Student: The target is large ribosomal subunit protein uL22 from Verrucomicrobiae.

Target sequence: MEVQAVTKNVRIAPRKAREVMRQISGLPVEEAQALLQYIPRKAARLIFKTLKSAVANAEDQARVGNLNLNTAKLRVSRAEIGAGIAIKRMRTRARGAASVIKKRTSHISIVVSDDANSSREPQSKSKSTSKSKSAAKAKAKAKA

Starting minibinder: DFEFDYEFYAEFFDYYEREAIRFMRRAIRRLRREGIDINSPEFRRRVYREFYRFMYEFLAEEEQ

Computed backbone of the complex, before any changes:
């Protein structure tokens, strides 16, 4: 079972949201929910709401299909932040010139699954990038 | 419960976000393995108490 929830155009910058989202990817849903409650970030609260929706969707899908869902077996199989629309605001500068500020938004997409392998696309043809120009190479030199 | 200094807590996250989140993830996983109910007040109290100790120990090492 793999179930998604998406919240579009959430009033949070994608960079800030991605910082939190990286921390919950792959975690059991119960641990992810707990972690998000301890993080003192607006993004954590917004992501928590979408995660709750994904879990509720999974429970609803199981009820409709007469399936036994064990919430303890659900994990965050995918957690992604997309760039949403930018909201433009006019602001008058002190010299009377107008300027535009952009308020960024994000799309929060969370997939929960009780099948740990279903979200694993072949992410990678990527070889271990840590071998060539990664932080790990820099770290090895510092250690020496 | 003591009055939790939320401003200090939030400020620590602002400066040392990676370290703070790493500690939180490890603490949550460990306490769950110990069998403490993740939704219980005891779990919450243990996480905050251990995190506070971590913050002060971390900052003391930074001053050395």
């Amino acid at each position: 079972m793999e179930v998604q929830a998406v919240t579009k155009n959430v009033r949070i910058a994608p960079r800030k949201a991605r910082e939190v989202m990286r921390q919950i990817s792959g975690l059991p849903v119960e641990e992810a929910q707990a972690l998000l409650q301890y993080i003192p970030r607006k993004a954590a609260r917004l992501i928590f709401k979408t995660l709750k929706s994904a879990v509720a969707n999974a429970e609803d899908q199981a009820r409709v299909g007469n399936l036994n869902l064990n919430t303890a077996k659900l994990r965050v199989s995918r957690a992604e932040i997309g760039a949403g629309i930018a909201i433009k605001r006019m602001r008058t500068r002190a010299r009377g010139a107008a300027s535009v500020i952009k308020k960024r938004t994000s799309h929060i997409s969370i997939v929960v699954s009780d099948d740990a392998n279903s979200s694993r696309e072949p992410q990678s043809k990527s070889k271990s990038t840590s071998k060539s120009k990664s932080a790990a190479k820099a770290k090895a030199k510092a250690k020496a | 419960d003591f009055e939790f200094d939320y401003e200090f807590y939030a400020e620590f996250f602002d400066y040392y976000e990676r370290e703070a989140i790493r500690f939180m993830r490890r603490a949550i996983r460990r306490l769950r393995r110990e069998g403490i109910d993740i939704n219980s007040p005891e779990f919450r109290r243990r996480v905050y108490r251990e995190f506070y100790r971590f913050m002060y120990e971390f900052l003391a090492e930074e001053e050395q």

All structures and binding outcomes here are computed predictions, not measurements.

Would F13Q/E17D/R25M be a step backward for this binder? Its Phe13 lies against the target's Ile39 and Pro40, its Glu17 pairs with target Arg41, and its Arg25 hydrogen-bonds to target Gln23.

Tutor: Yes, predicted binding worsens sharply, and the mutant has no reliable placement. Losing an aromatic ring, shortening an acid and removing a hydrogen-bond donor could each contribute.

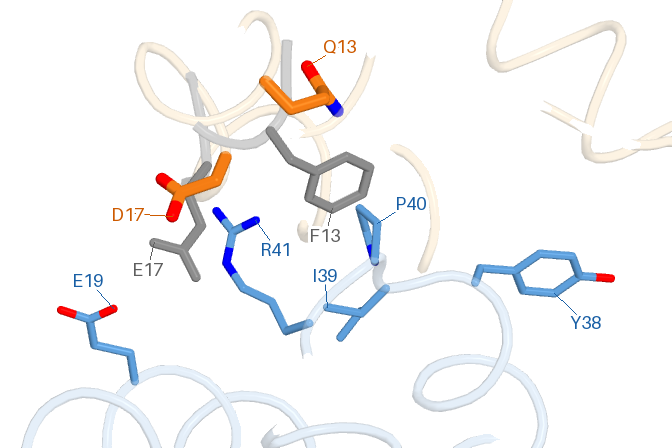
F13Q and E17D overlaid on the baseline pose near target Glu19, Ile39, Pro40 and Arg41, with old side chains gray, new ones orange and target residues blue. The close-ups each come from a single predicted structure, whose polar contacts are dashed; some don't hold up in repeat predictions, and the text doesn't count them.

Student: Binder Arg32 forms salt bridges with target Glu30 and Glu31, while binder Phe43 grazes target Tyr38. Is R32E/F43M predicted to be a poorer binder than the baseline?

Tutor: Yes, a poorer binder, with an uncertain pose. Putting an acid beside two target acids probably turns attraction into repulsion.

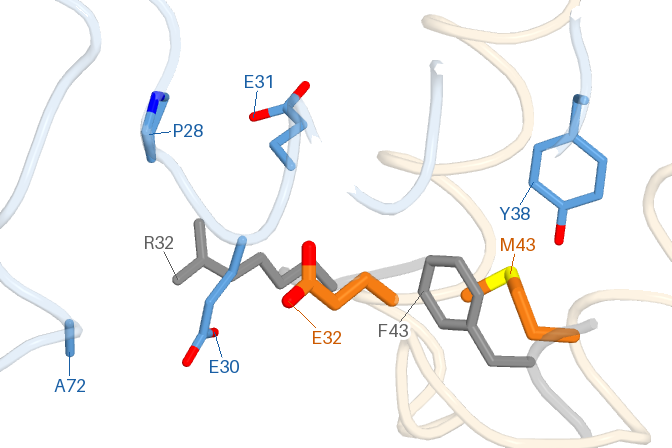
R32E and F43M with target Glu30, Glu31 and Tyr38.

Student: Binder Ile28 nestles among target Glu31, Ala34, Leu35 and Tyr38, and binder Tyr48 also meets Tyr38. Tell me what I28Y/Y48I does to predicted affinity.

Tutor: It lowers it greatly, leaving no dependable pose. Tyrosine may be too bulky for position 28, while position 48 loses its ring.

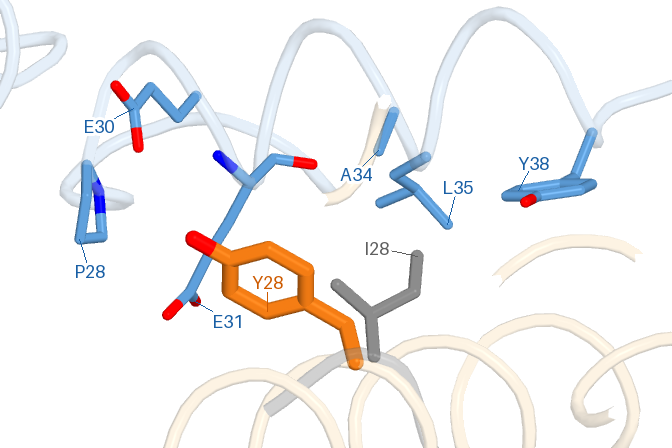
I28Y overlaid on the baseline pose beside target Glu31, Ala34, Leu35 and Tyr38.

Student: F13L/D14A/R29N replaces the binder's Phe13, its Asp14, which pairs with target Arg41, and its Arg29, which brushes target Leu27 and Glu31. Is predicted binding stronger or weaker?

Tutor: Much weaker, with no clear docking position. The smaller Leu13 and uncharged Ala14 plausibly loosen the binder's first helix from the target's Ile39 to Arg41 loop.

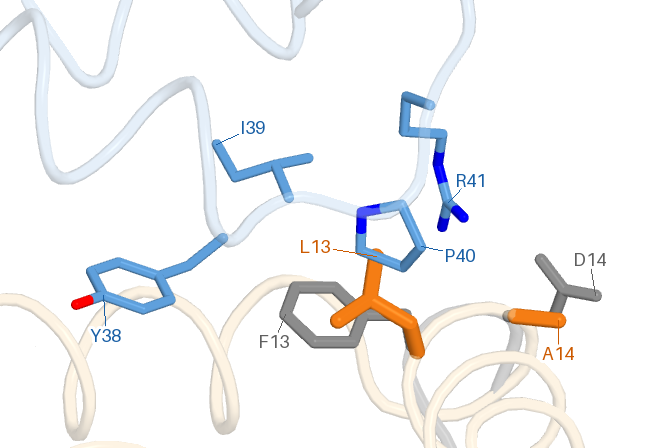
F13L and D14A overlaid on the baseline pose near target Ile39, Pro40 and Arg41.

Student: What is the expected effect of I21R/R25N? Binder Ile21 contacts target Gln23 and Ile39, and binder Arg25 reaches target Gln23 and Leu35.

Tutor: It is expected to diminish binding severely, and the pose is unresolved. Arginine brings charge against hydrophobic Ile39, and asparagine may be too short to replace Arg25.

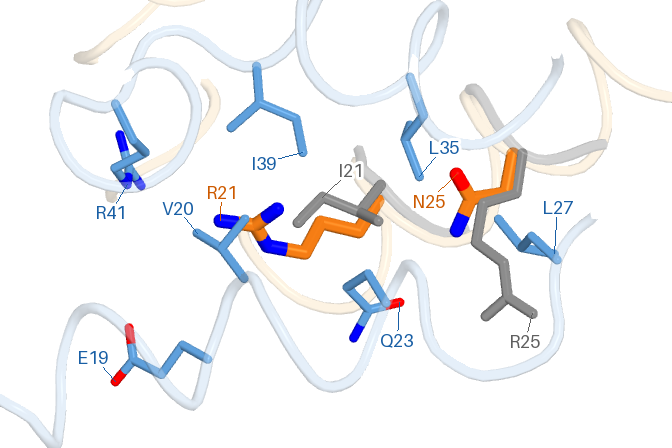
I21R and R25N overlaid on the baseline pose near target Gln23, Leu35 and Ile39.

Student: Would ordering R32V/R44L give me a better binder? It replaces the binder's Arg32, beside the target's two glutamates, and its Arg44, against target Tyr38.

Tutor: No, a far worse one is predicted, without a credible pose. Valine offers those acids no polar partner, and leucine may fit against Tyr38 less well than arginine.

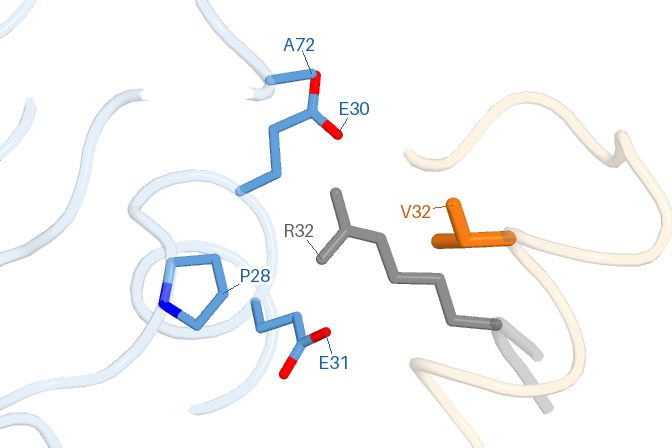
R32V beside target Glu30 and Glu31.

Student: Binder Glu17 sits near target Glu19 and pairs with target Arg41, while binder Met24 rests on target Tyr38. Would E17I/M24Q be a step backward?

Tutor: Yes, modelled binding worsens greatly, and the placement is unreliable. Any relief from repelling Glu19 is presumably outweighed by losing the salt bridge, making position 24 polar, or both.

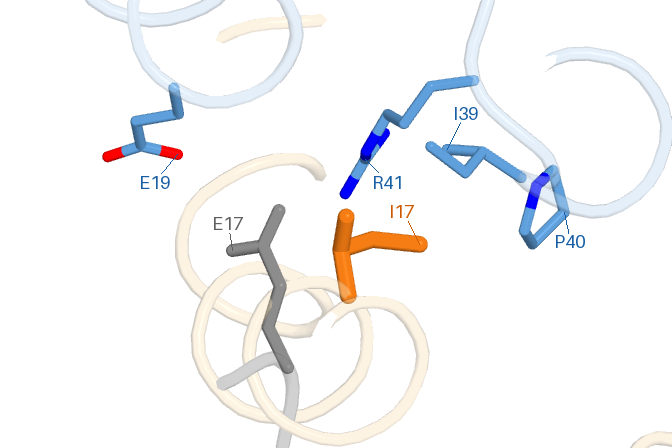
E17I near target Glu19 and Arg41.

Student: Is Y6R/I21R a poorer binder than the baseline? Binder Tyr6 only skims target Pro40, and binder Ile21 contacts target Gln23 and Ile39.

Tutor: Yes, far poorer by prediction, with no settled pose. Both mutants carrying Arg21 fare badly, which casts suspicion on it, although neither isolates it.

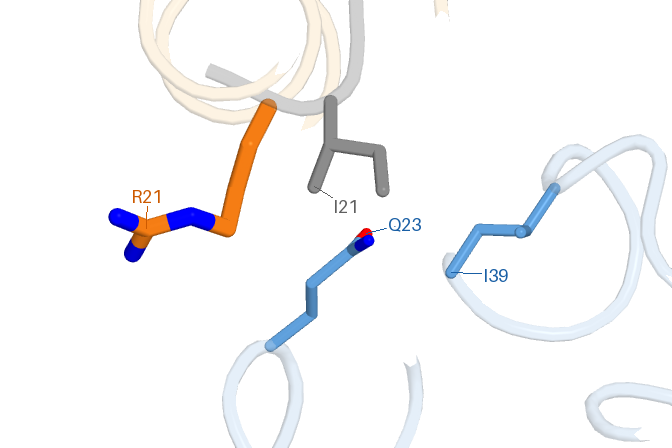
I21R beside target Gln23 and Ile39.

Student: Tell me what F4G/I38T does to affinity. Binder Phe4 has no lasting target contact, and binder Ile38, in a loop, lies against target Glu30, Glu31 and Ala34.

Tutor: It raises predicted affinity, so this becomes the baseline. Gly4 makes no steady contact, and Thr38 just grazes target Glu30 and Ala34. Binder Arg32 gains a hydrogen bond to the backbone of target Ala72, while binder Arg25 loses its bond to Gln23. These contacts don't clearly explain the gain.

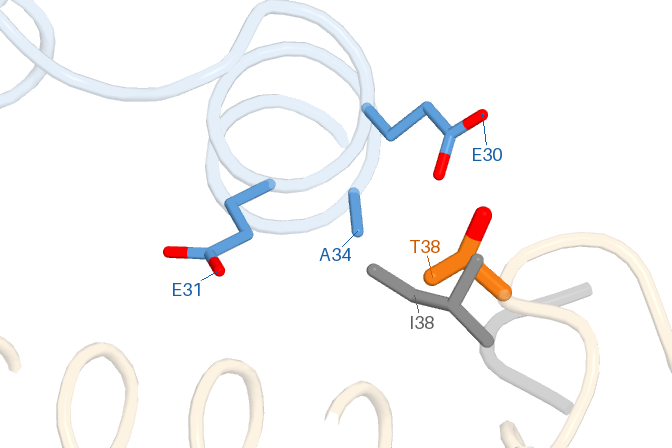
I38T beside target Glu30, Glu31 and Ala34.

Student: Binder Ala10 now brushes target Pro40, while binder Phe13 covers target Ile39 and Pro40 and hydrogen-bonds through its backbone to Arg41. Is A10V/F13L stronger or weaker?

Tutor: Weaker, in the prediction. Val10 and Leu13 both contact Pro40, but position 13 loses Ile39 and the hydrogen bond. Leucine seems unable to span the patch as phenylalanine does.

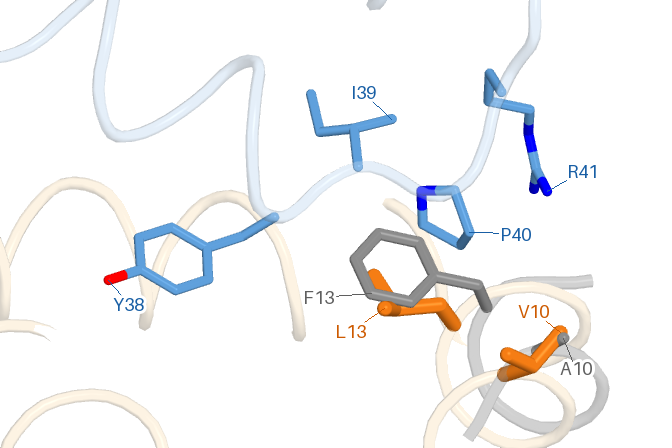
A10V and F13L near target Ile39, Pro40 and Arg41.

Student: What is the expected effect of Y6P/T38V? Binder Tyr6 lightly touches target Pro40, as binder Thr38 does target Glu30 and Ala34.

Tutor: Essentially none is expected, so the baseline stays. Pro6 has no steady contact, and Val38 keeps the same light touch. Valine resembles threonine in shape, so the hydroxyl appears dispensable.

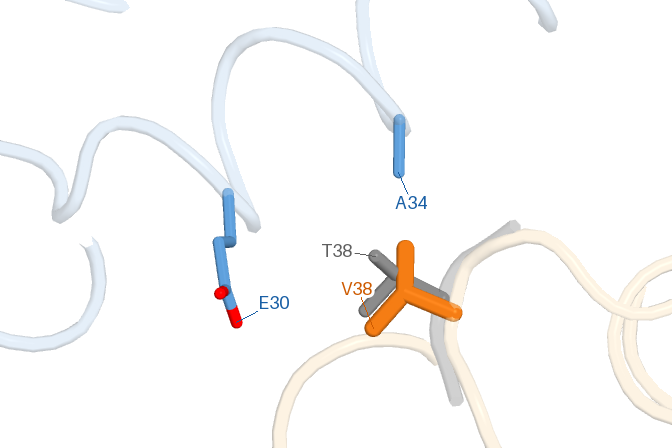
T38V beside target Glu30 and Ala34.

Student: Binder Arg25 lies on target Leu35, and binder Val47 on target Tyr38. Would ordering R25I/V47T give me a better binder?

Tutor: No, a worse one is predicted. Both new residues keep those contacts, though binder Arg32 loses its bond to target Ala72. The cause is unclear, but threonine's hydroxyl may suit the Tyr38 ring less than valine's methyl.

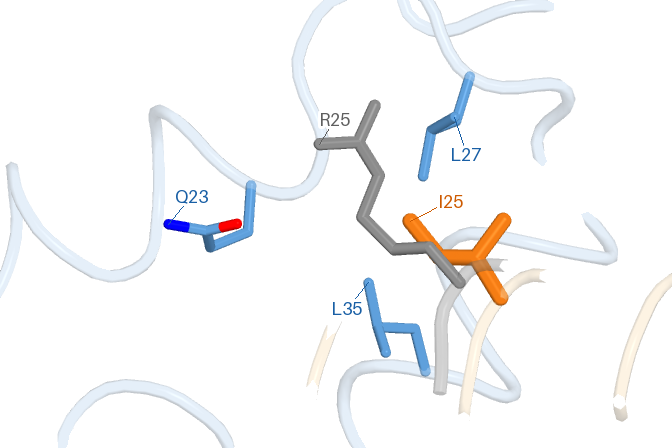
R25I near target Gln23, Leu27 and Leu35.

Student: Would D14W/I28Y/R29H be a step backward? Binder Asp14 pairs with target Arg41, binder Ile28 sits among target Glu31, Ala34, Leu35 and Tyr38, and binder Arg29 touches Glu31.

Tutor: Yes, predicted binding worsens badly, with no trustworthy pose. Crowding by Tyr28 is again a suspect, as is the lost salt bridge.

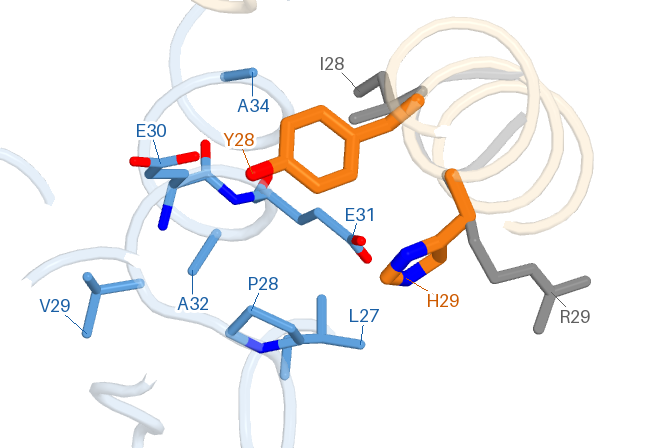
I28Y and R29H overlaid on the baseline pose near target Leu27, Glu31 and Ala34.

Student: Binder Met24 rests on target Tyr38, and binder Arg32 engages target Glu30, Glu31 and the Ala72 backbone. Is M24L/R32H a poorer binder?

Tutor: No, it is predicted to be better, and both mutations carry forward. Leu24 contacts target Leu35 as well as Tyr38. His32 gives up the salt bridges and the Ala72 bond but hydrogen-bonds to both glutamates. Broader hydrophobic packing may help, and a hydrogen-bond donor seems sufficient at position 32.

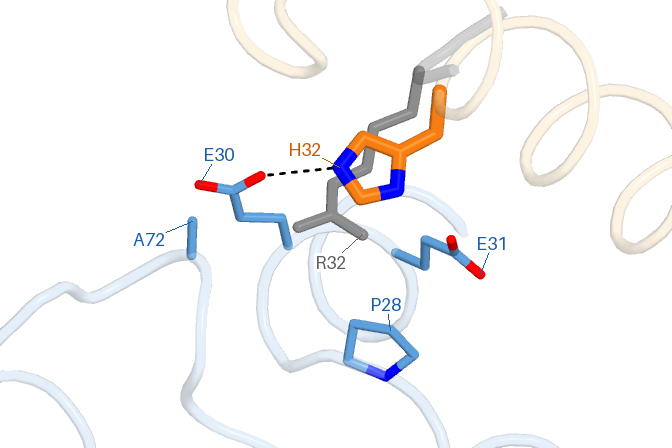
R32H near target Glu30, Glu31 and Ala72.

Student: Tell me what I28V/T38I/F51M does to affinity. Binder Ile28 touches target Glu31, Ala34, Leu35 and Tyr38, binder Thr38 grazes Glu30 and Ala34, and binder Phe51 has no steady contact.

Tutor: It raises computed affinity, giving a new baseline. Val28 keeps only Glu31 and Tyr38, the restored Ile38 lies against Glu30, Glu31 and Ala34, and Met51 stays out of contact. Binder Ile21 gains target Ile39, and binder Arg25 hydrogen-bonds to the backbone of target Gln23, though His32 loses its bond to Glu30. The smaller valine may let the helix settle differently, but no single mutation can take the credit.

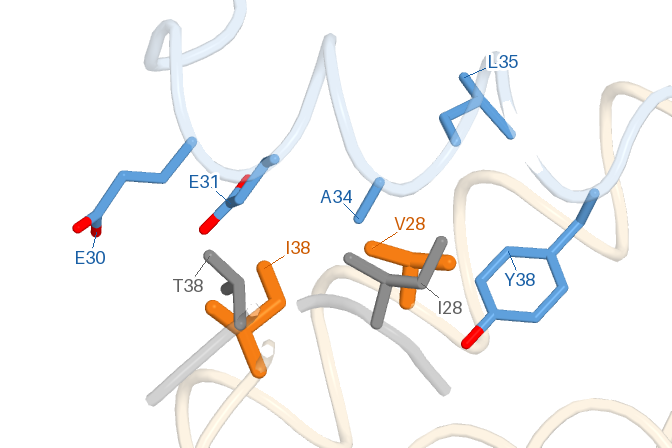
I28V and T38I near target Glu30, Glu31, Ala34, Leu35 and Tyr38.

Student: Is I21L/R22I/I38T stronger or weaker? Binder Ile21 meets target Gln23 and Ile39, binder Arg22 skims Gln23, and binder Ile38 covers target Glu30, Glu31 and Ala34.

Tutor: Neither; the prediction is about equal, so the baseline holds. Leu21 keeps both partners, Ile22 has none, and Thr38 keeps Ala34. Gains and losses elsewhere may cancel: binder His32 regains its bond to target Glu30, for instance, while binder Phe13 loses target Ile39.

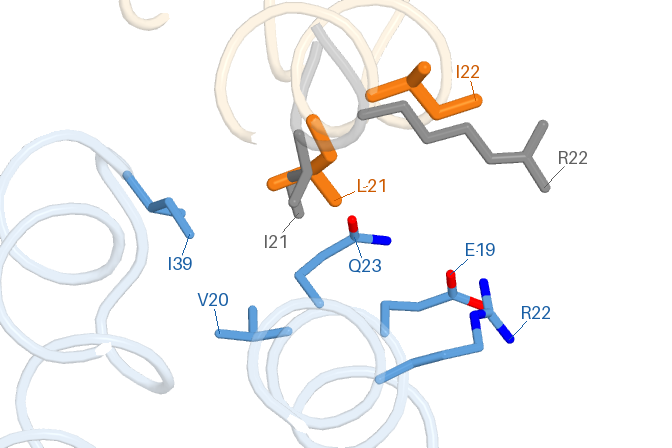
I21L and R22I near target Gln23 and Ile39.

Student: What is the expected effect of E11R/R22I? Binder Glu11 has no persistent contact, and binder Arg22 only brushes target Gln23.

Tutor: No real effect is expected, and neither mutation is kept. Arg11 remains out of contact and Ile22 still brushes Gln23, while binder Tyr6 slips off target Pro40. Both mutated positions seem too peripheral to matter much.

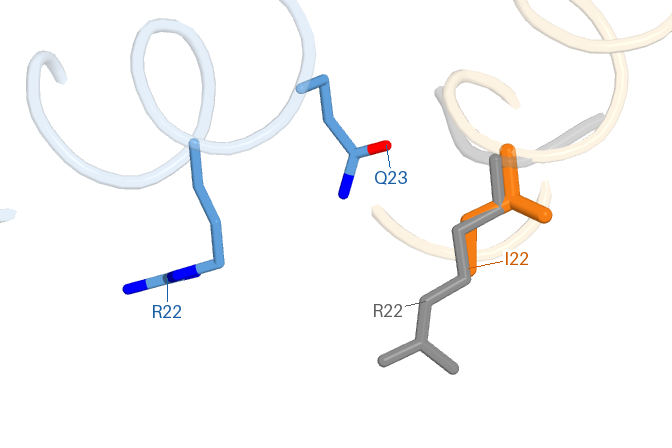
R22I beside target Arg22 and Gln23.

Student: Would ordering F13I/V28K/Y48L give me a better binder? Binder Phe13 covers target Ile39 and Pro40, binder Val28 touches target Glu31 and Tyr38, and binder Tyr48 also meets Tyr38.

Tutor: No, a much worse one is predicted, with no convincing pose. Two aromatic contacts go at once, and lysine may be too long and polar for position 28, even with Glu31 nearby.

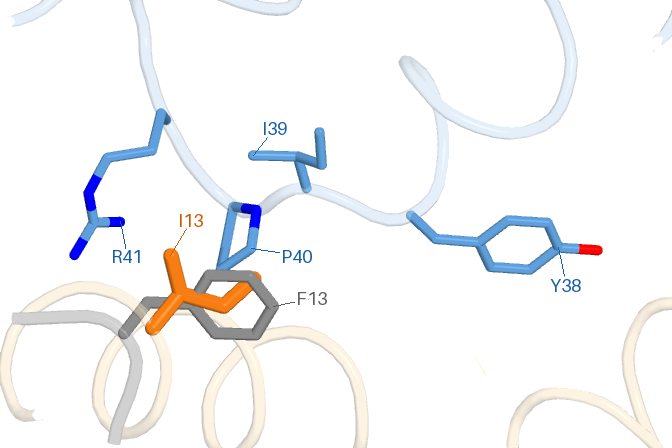
F13I overlaid on the baseline pose near target Ile39 and Pro40.

Student: Which design comes out best overall?

Tutor: The one carrying F4G/M24L/I28V/R32H/F51M, with Ile38 restored. It has a confidently modelled interface and is predicted to bind far better than the start.

Final sequence: DFEGDYEFYAEFFDYYEREAIRFLRRAVRRLHREGIDINSPEFRRRVYREMYRFMYEFLAEEEQ

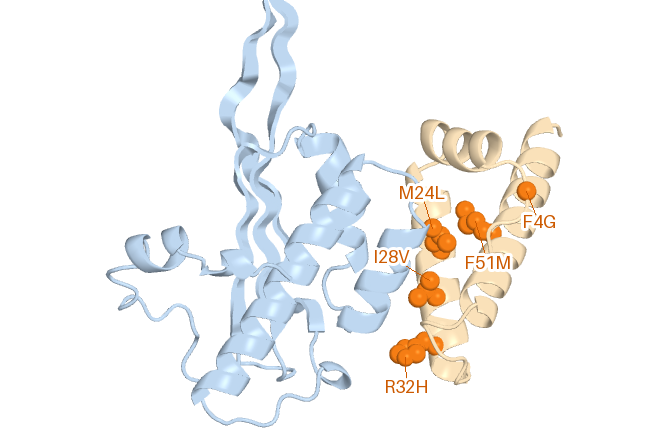
The final complex, with the target pale blue, the binder pale orange and side chains that differ from the start as orange spheres.

Student: So what does this target want from a binder?

Tutor: The predictions favor hydrophobic cover for the target's Leu35, Tyr38, Ile39 and Pro40. On the binder, that means phenylalanine at 13, isoleucine or leucine at 21, leucine at 24 and a compact valine or isoleucine at 28. Binder Arg44, Val47 and Tyr48 surround target Tyr38, and binder Tyr9 hydrogen-bonds to its backbone.

Around that patch, they favor an acid at binder position 14 for target Arg41, arginine at 25 for target Gln23, arginine at 29 for target Glu31, and a donor such as histidine at 32 for the same acid. Binder positions 6, 11, 22 and 38 look more tolerant.

Because the mutations always come in groups, these preferences are inferences. The predictions argue against replacing Phe13 or Tyr48 with smaller residues, putting arginine at 21, glutamine at 24 or bulky or charged residues at 28, and facing the target's glutamates with an acid or valine at 32.